Researcher: The target is a PP-loop protein from Marinobacter, possibly just one domain of it, and the binder is a nanobody, numbered sequentially rather than by an antibody scheme.

Target: MDAAADREPELLGQGYSVRRFQHRLYLVAAQNPLPEGSQSVLPQQTLRWGEWTLALAWQSNDHNQGNDQQIGPPPIRVSTRQGGERIRFHPDGPAKVVKKWLQEQAVPPWERARLPLVFAGCGAAEELIAVGFLWCSEKYSGSAPPSGWRLIVGRDCD

Starting nanobody: QVQLVESGGGLVQTGDSLRLSCAASGRTLSTGATGWFRQAPGKERELVAAINWNGGNTYYADFAKGRFTISRDNAKNMLYLRMSSLKPEDTAVYYCAAERLRVNDPGYWEYAYWGQGTQVTVSS

Computed backbone of the complex, before any changes:
Amino acid sequence: MDAAADREPELLGQGYSVRRFQHRLYLVAAQNPLPEGSQSVLPQQTLRWGEWTLALAWQSNDHNQGNDQQIGPPPIRVSTRQGGERIRFHPDGPAKVVKKWLQEQAVPPWERARLPLVFAGCGAAEELIAVGFLWCSEKYSGSAPPSGWRLIVGRDCD
Amino acid sequence: QVQLVESGGGLVQTGDSLRLSCAASGRTLSTGATGWFRQAPGKERELVAAINWNGGNTYYADFAKGRFTISRDNAKNMLYLRMSSLKPEDTAVYYCAAERLRVNDPGYWEYAYWGQGTQVTVSS
Repeated sequence: MDAAADREPELLGQGYSVRRFQHRLYLVAAQNPLPEGSQSVLPQQTLRWGEWTLALAWQSNDHNQGNDQQIGPPPIRVSTRQGGERIRFHPDGPAKVVKKWLQEQAVPPWERARLPLVFAGCGAAEELIAVGFLWCSEKYSGSAPPSGWRLIVGRDCD
Repeated sequence: QVQLVESGGGLVQTGDSLRLSCAASGRTLSTGATGWFRQAPGKERELVAAINWNGGNTYYADFAKGRFTISRDNAKNMLYLRMSSLKPEDTAVYYCAAERLRVNDPGYWEYAYWGQGTQVTVSS
């Protein structure tokens, strides 16, 4: 007879594992593999990426009284962390290595592996603009003037 | 099947208060974002207020700030909108809306589930 401590996860045999992080035990649901490589979000469309949903929405800043014209959305790319990515919290501030920042946020390894890193722009102008729900660049979050595209992130936790 | 049923609308006078209620069945409201929208005749539907799955993030449209309060009772699976200092401009059909996804910003999400709406009319 198996021990009571692992009866439910082990008896189900599929769908859950028990993980340990910072002196706590977690029951972690099995999840489908994330898409390999990078995927792009087409303009005016929603991208499903594993349990995540990404979209861009245009927000007009009423305080400008129509002075801001809607521009086309930037190209968006999403991937898992591949290494070497840097996050810049403020345009004039220093960049921080994403791996180190995630450790500082106490994000468990199995969650780090599933976080979407969201990039906007092309080539040399490509920049990291969001990491899951943990951070979104002010340029793409909802409260800053002028008008602009907002990155909308959803996660299906069912 | 997810169902959202609004109640509490009616005819009131300028300056009155009113509380709208939304009863949900088929899902637990606290698993995703929920909100209230309104649509006046000849106008587009607009967000009034929204609250995220964990209750930690709320959004209020500018016209609602200081006058309206969104709240959720998880035990009863109910969403509320308390409206005070009502004005004729608040006359509209008010809709309850819900989403199954956790979202980063409930004010900018396109909600999947909608009630049929409840009429609020504010006379001069």

Which site are we discussing?

Modeller: A patch of strands and loops that includes the target's C-terminal stretch. All structures and binding effects here are computed, with nothing measured.

Researcher: Is binding preserved with Leu101Asn + Tyr108Ser, both in the binder's CDR3?

Modeller: No, it's predicted to be reduced. Two hydrophobic side chains become smaller and polar, but neither this mutant nor the starting design docks convincingly, so contacts can't explain the drop.

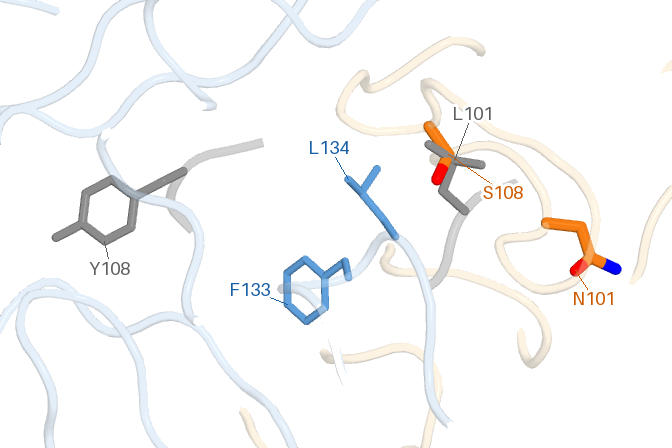
Leu101Asn + Tyr108Ser with target Phe133 and Leu134, the old binder overlaid on the new pose, showing old side chains gray, new ones orange and target residues blue. These views use one predicted model apiece and draw its polar contacts as dashes; the text follows the consensus of the predictions, so the two can differ.

Researcher: Does Leu101Tyr + Asn104Lys + Tyr108Ser strengthen binding?

Modeller: No, predicted binding gets weaker. CDR3 trades one aromatic ring for another and gains a positive charge, again without a reliable pose to interpret. The starting design remains the parent, our best so far.

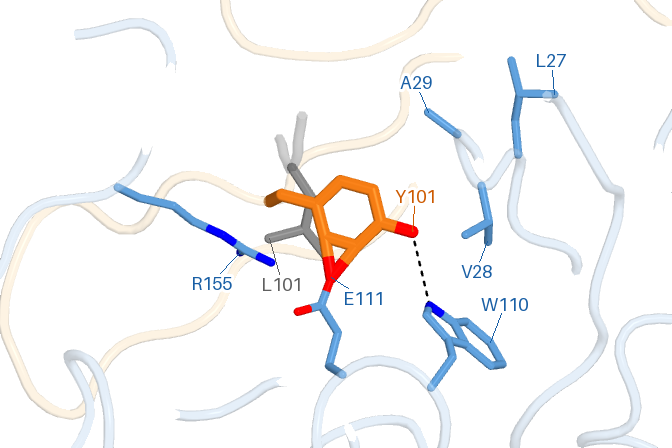
Leu101Tyr with target Trp110, Glu111 and Arg155, the old binder overlaid on the new pose.

Researcher: Is Thr31Arg + Gly32Ser + Val103Thr better, worse or the same?

Modeller: Far better in the prediction, and it becomes the parent. A definite pose appears. In CDR1, Arg31 forms a salt bridge with target Asp158, rests against target Cys157 and hydrogen-bonds to its backbone, while Ser32 makes no lasting contact. In CDR3, Thr103 hydrogen-bonds to the backbone of target Val153. Threonine is shaped like valine but adds a hydroxyl, which plausibly suits an exposed strand backbone. The three swaps share the credit.

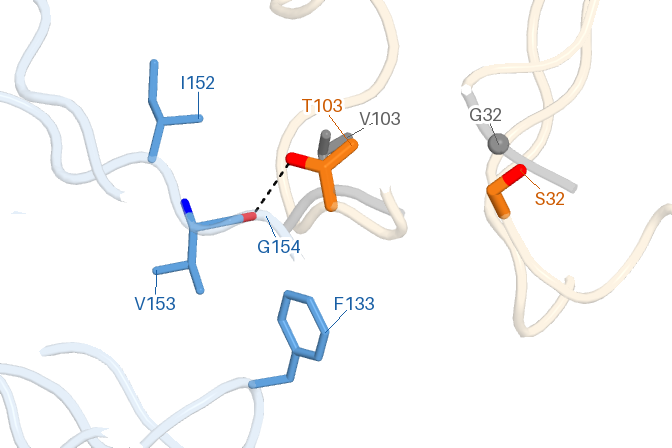
Val103Thr and Gly32Ser with target Phe133, Ile152, Val153 and Gly154.

Researcher: True or false: Arg100Leu + Leu101Tyr binds less tightly than the new parent.

Modeller: True, far less tightly as modelled. In the parent, binder Arg100 pairs with target Asp156, though close to the like charge of target Arg48, and binder Leu101 lies against target Arg155 and Asp156. With that charge gone and a ring next door, the pose becomes uncertain.

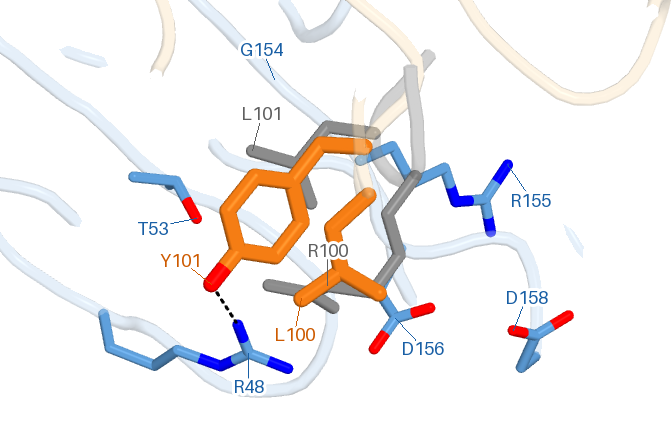
Arg100Leu + Leu101Tyr with target Arg48, Thr53, Arg155 and Asp156.

Researcher: Does binding survive Leu101Tyr + Tyr108Gly?

Modeller: It's predicted to be reduced. Binder Tyr101 keeps leucine's contacts, reaches target Thr53 and hydrogen-bonds to target Arg48. But binder Tyr108 covers target Ala55, Ala57 and Ile152 in the parent, and glycine leaves that hydrophobic patch. The binder also loses Arg100's salt bridge and Thr103's hydrogen bond, and its Trp109 shifts from target Thr53 to Ala57.

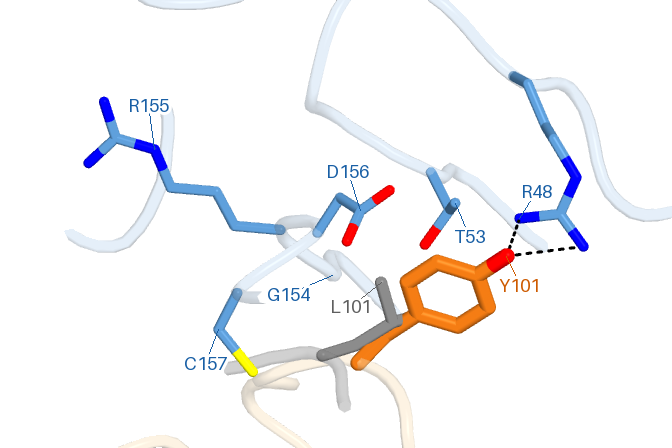
Leu101Tyr with target Arg48, Thr53, Arg155 and Asp156.

Researcher: Does Leu101Tyr alone strengthen binding?

Modeller: No, computed binding weakens. The tyrosine again hydrogen-bonds to target Arg48 and touches Thr53, Arg155 and Asp156, and binder Arg100 gains packing against target Asp156. The added contacts don't explain the loss, and the parent stays.

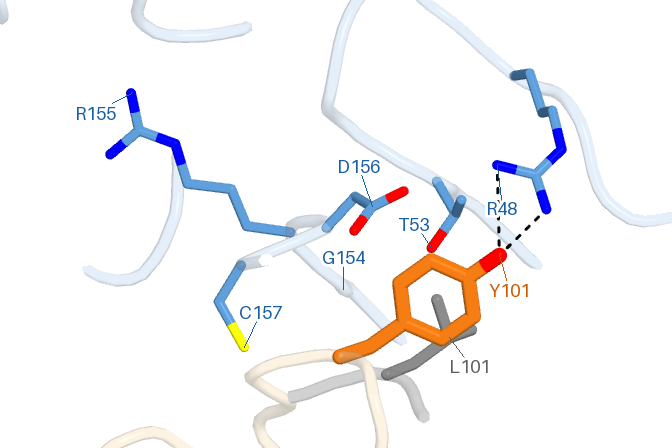
Leu101Tyr with target Arg48, Thr53, Gly154 and Arg155.

Researcher: How does Arg100Ser compare: better, worse or the same?

Modeller: Better, by prediction, so it's the new parent. Binder position 100 gives up its salt bridge with target Asp156 but no longer puts a positive charge beside target Arg48. Its backbone now hydrogen-bonds to that of target Cys157, while binder Arg31 loses its own hydrogen bond there. I infer that less repulsion and the backbone pairing outweigh those losses.

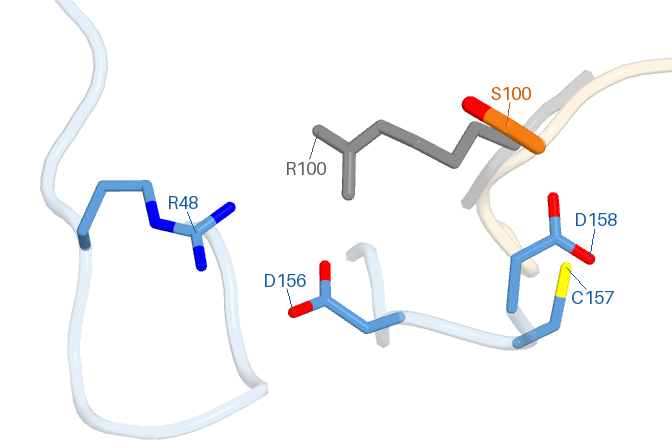
Arg100Ser with target Arg48, Asp156, Cys157 and Asp158.

Researcher: True or false: Arg102Lys + Asp105Pro binds less tightly than that parent.

Modeller: True, the predicted loss is large, and no clear pose remains. In the parent's CDR3, Arg102 leans on target Phe133 and pairs backbones with target Arg155, while Asp105 forms a salt bridge with target Arg150. Lysine lacks arginine's flat guanidinium group, and proline removes the acid and constrains the loop. Either could be responsible.

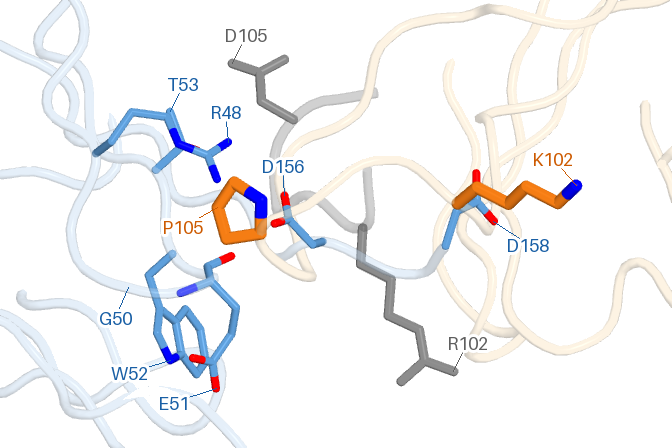
Arg102Lys + Asp105Pro overlaid on the parent's pose, with target Arg48, Glu51, Trp52 and Asp156.

Researcher: Is binding preserved with Ser100Tyr + Trp109Asn?

Modeller: No, it's predicted to fall sharply, with no dependable docking. The parent's Trp109, in CDR3, spreads across target Thr46, Thr53, Ala55 and Ile152, a surface that small, polar asparagine is unlikely to cover. Tyrosine also adds bulk where binder Ser100 meets the backbone of target Cys157.

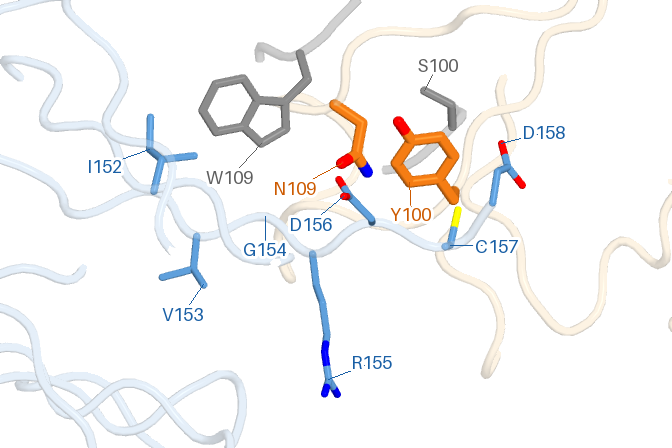
Ser100Tyr + Trp109Asn overlaid on the parent's pose, with target Ile152 through Asp158.

Researcher: Does Arg27Lys + Leu101Gln tighten binding?

Modeller: No, modelled binding gets much weaker and the pose is unresolved. The parent's Arg27, in CDR1, forms a salt bridge with target Asp158, and its Leu101 sits against target Gly154. Lysine keeps the charge with different geometry, and glutamine makes a hydrophobic contact polar. Their effects can't be separated.

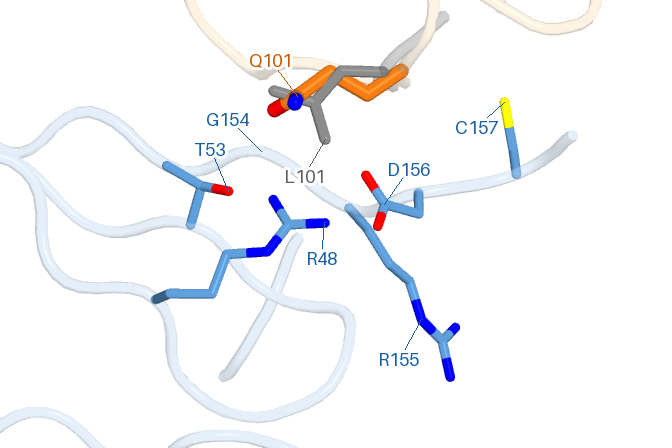
Leu101Gln with target Arg48, Thr53, Gly154 and Arg155.

Researcher: Is Arg27His better, worse or the same?

Modeller: Far worse, as computed. Histidine, shorter and mostly neutral, loses the salt bridge with target Asp158. Binder Arg31 and Tyr113 also let go of Asp158, and binder Ser100 of target Cys157, although binder Asn104 gains contact with target Phe133. This suggests Arg27 anchors a whole network around the target's tail.

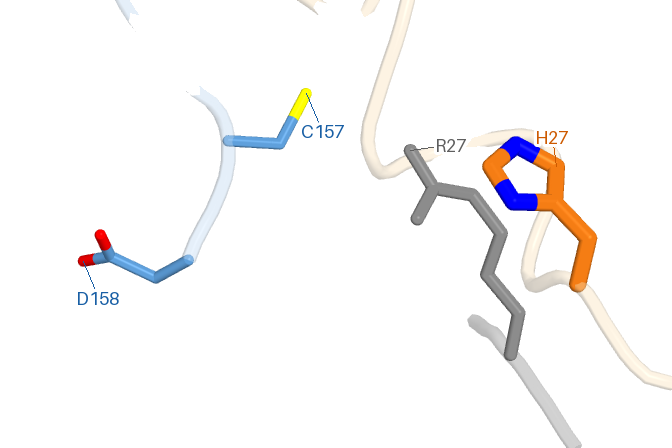
Arg27His with target Cys157 and Asp158.

Researcher: True or false: Arg31Ser + Ser100Asn + Asp105Phe binds less tightly than the parent.

Modeller: True, much less tightly in the prediction, with no trustworthy pose. Two salt bridges lose their binder partners: Arg31's with target Asp158 and Asp105's with target Arg150. That probably matters, though asparagine might also disturb the backbone pairing with target Cys157.

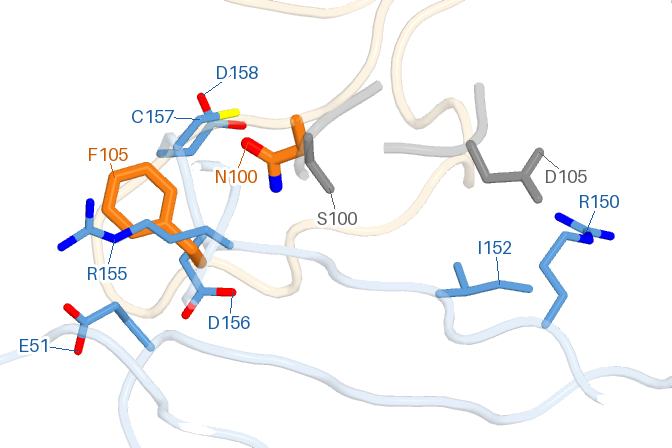
Asp105Phe and Ser100Asn overlaid on the parent's pose, with target Arg150, Ile152, Asp156 and Cys157.

Researcher: Does binding hold up with Thr103Ala + Tyr108Gln + Tyr113Phe?

Modeller: No, it's predicted to drop steeply, and the docking becomes doubtful. The binder loses two hydroxyls, Thr103's to the backbone of target Val153 and Tyr113's to target Asp158, along with the ring covering target Ala55 and Ile152. No single swap can be blamed.

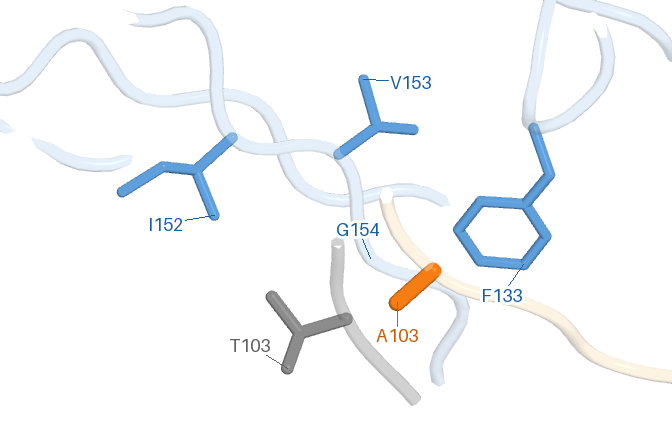
Thr103Ala with target Phe133, Ile152, Val153 and Gly154.

Researcher: Does Ser100Val + Leu101Gln strengthen binding?

Modeller: No, computed binding is far weaker, without a settled pose. Branched valine might hinder the backbone bond to target Cys157, and glutamine replaces the leucine against target Gly154. Both mutants carrying Leu101Gln fare badly, but neither isolates it.

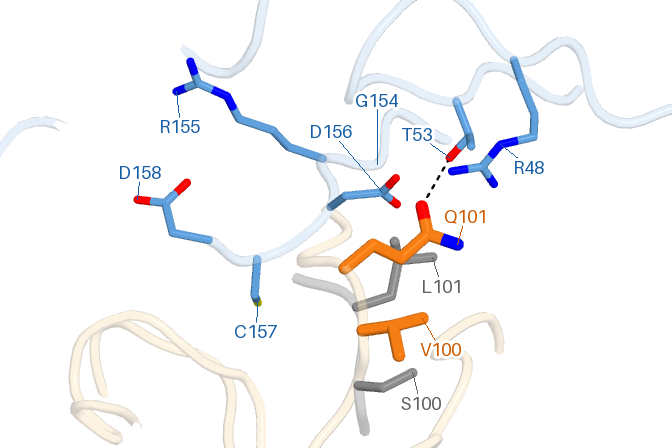
Ser100Val + Leu101Gln with target Gly154, Arg155, Asp156 and Cys157.

Researcher: And Leu101Tyr alone on this Ser100 parent: better, worse or the same?

Modeller: Far worse, by prediction. Leucine's contact with target Gly154 gives way to no definite pose at all. Tyrosine has now lost as a lone swap on two parents, so I suspect the ring sits poorly beside this strand.

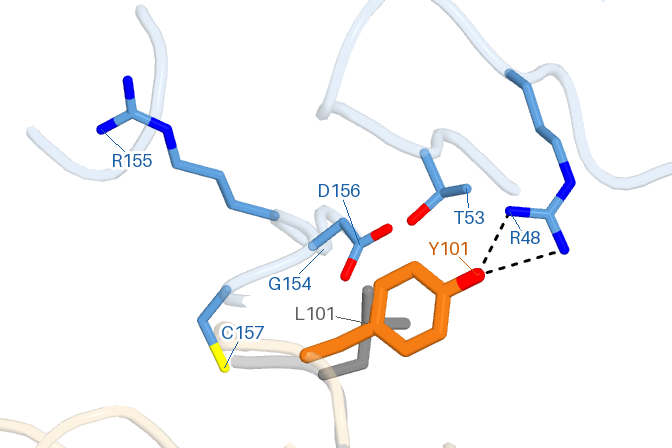
Leu101Tyr with target Arg48, Thr53, Gly154 and Cys157.

Researcher: True or false: Glu99Leu + Ser100Arg binds less tightly than the parent.

Modeller: False; it's predicted to bind more tightly and becomes the parent. Neither glutamate nor leucine at binder position 99 has a steady contact with the target. The restored Arg100 keeps the backbone bond to target Cys157, now without crowding target Arg48. Binder Trp109 trades target Thr46 for Gly154, and binder Tyr113 releases target Asp158. This mutant differs from the earlier Arg100 parent only by Glu99Leu, so that swap appears to help indirectly, perhaps by reshaping CDR3.

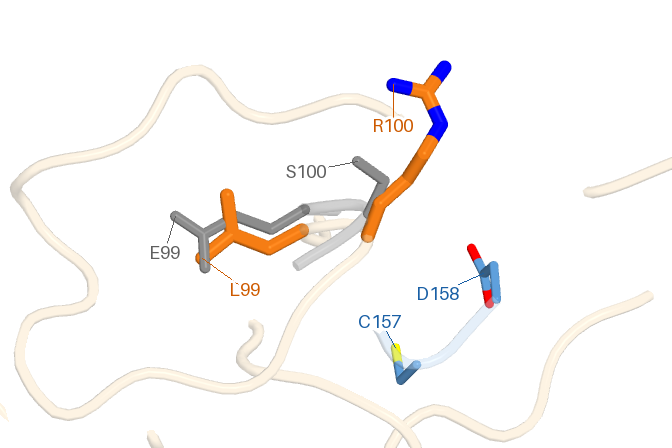
Glu99Leu + Ser100Arg with target Cys157 and Asp158.

Researcher: Is binding preserved with Thr103Asn?

Modeller: No, it's predicted to be greatly reduced, and the pose is no longer clear. Asparagine can hydrogen-bond too, but its amide differs in reach and shape. The bond to the backbone of target Val153 seems to need threonine's geometry as well as its polarity.

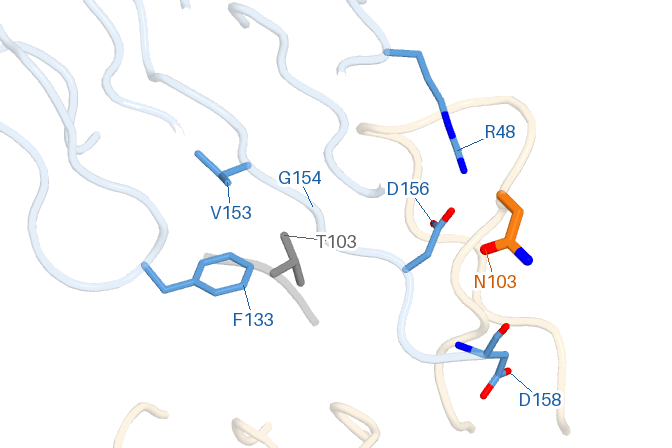
Thr103Asn overlaid on the parent's pose, with target Phe133, Val153 and Gly154.

Researcher: Does Leu101Arg + Thr103Pro + Tyr108Leu strengthen binding?

Modeller: No, modelled binding gets far weaker, and the nanobody docks differently. The parent's Leu101 only grazes target Gly154 through Cys157, whereas Arg101 hydrogen-bonds to the backbone of target Ala5. Binder Pro103 loses the bond to target Val153, and binder position 108 leaves target Ile152 for target Tyr26 and Pro108. Proline may disrupt the strand pairing, but the swaps aren't separable.

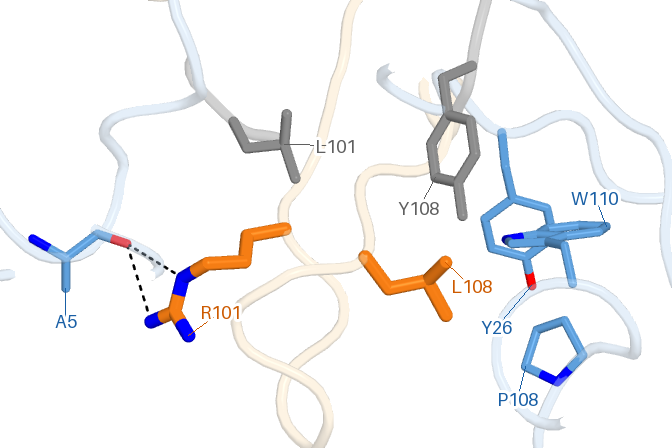
Leu101Arg and Tyr108Leu with target Ala5, Tyr26, Pro108 and Trp110, the old binder overlaid on the new pose.

Researcher: Which design is best overall?

Modeller: The one carrying Thr31Arg + Gly32Ser + Glu99Leu + Val103Thr, with position 100 back at arginine. It's predicted to bind far better than the start, with a confidently modelled interface.

Its sequence: QVQLVESGGGLVQTGDSLRLSCAASGRTLSRSATGWFRQAPGKERELVAAINWNGGNTYYADFAKGRFTISRDNAKNMLYLRMSSLKPEDTAVYYCAALRLRTNDPGYWEYAYWGQGTQVTVSS

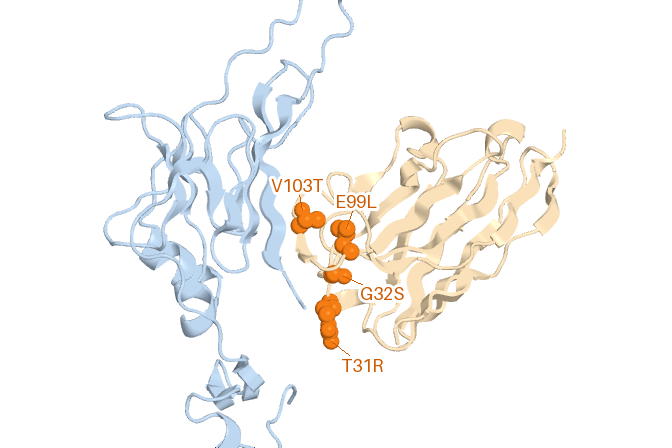
The whole final complex, target pale blue and binder pale orange, with side chains that differ from the start as orange spheres.

Researcher: So what does this target want from a binder?

Modeller: The predictions favor a CDR3 that runs along the target's last strand and tail. Binder Arg100, Arg102 and Asn104 pair backbone to backbone with target Cys157, Arg155 and Val153, and threonine at binder 103 adds a hydrogen bond to Val153.

Around that, they favor matched charges: binder Arg27 and Arg31 for target Asp158, and binder Asp105 for target Arg150. Large side chains supply the packing, with binder Tyr108 and Trp109 on target Ile152, and binder Trp53 and Arg102 on target Phe133. Leucine is favored at binder 99 and 101, despite little direct contact.

The clearest things to avoid are His27, Tyr101 and Asn103 in the binder, each predicted to hurt on its own. Crowding target Arg48 with positive charge also looks unfavorable. Stripping the other salt bridges or the CDR3 aromatic rings looks risky too, though that evidence comes only from combined swaps.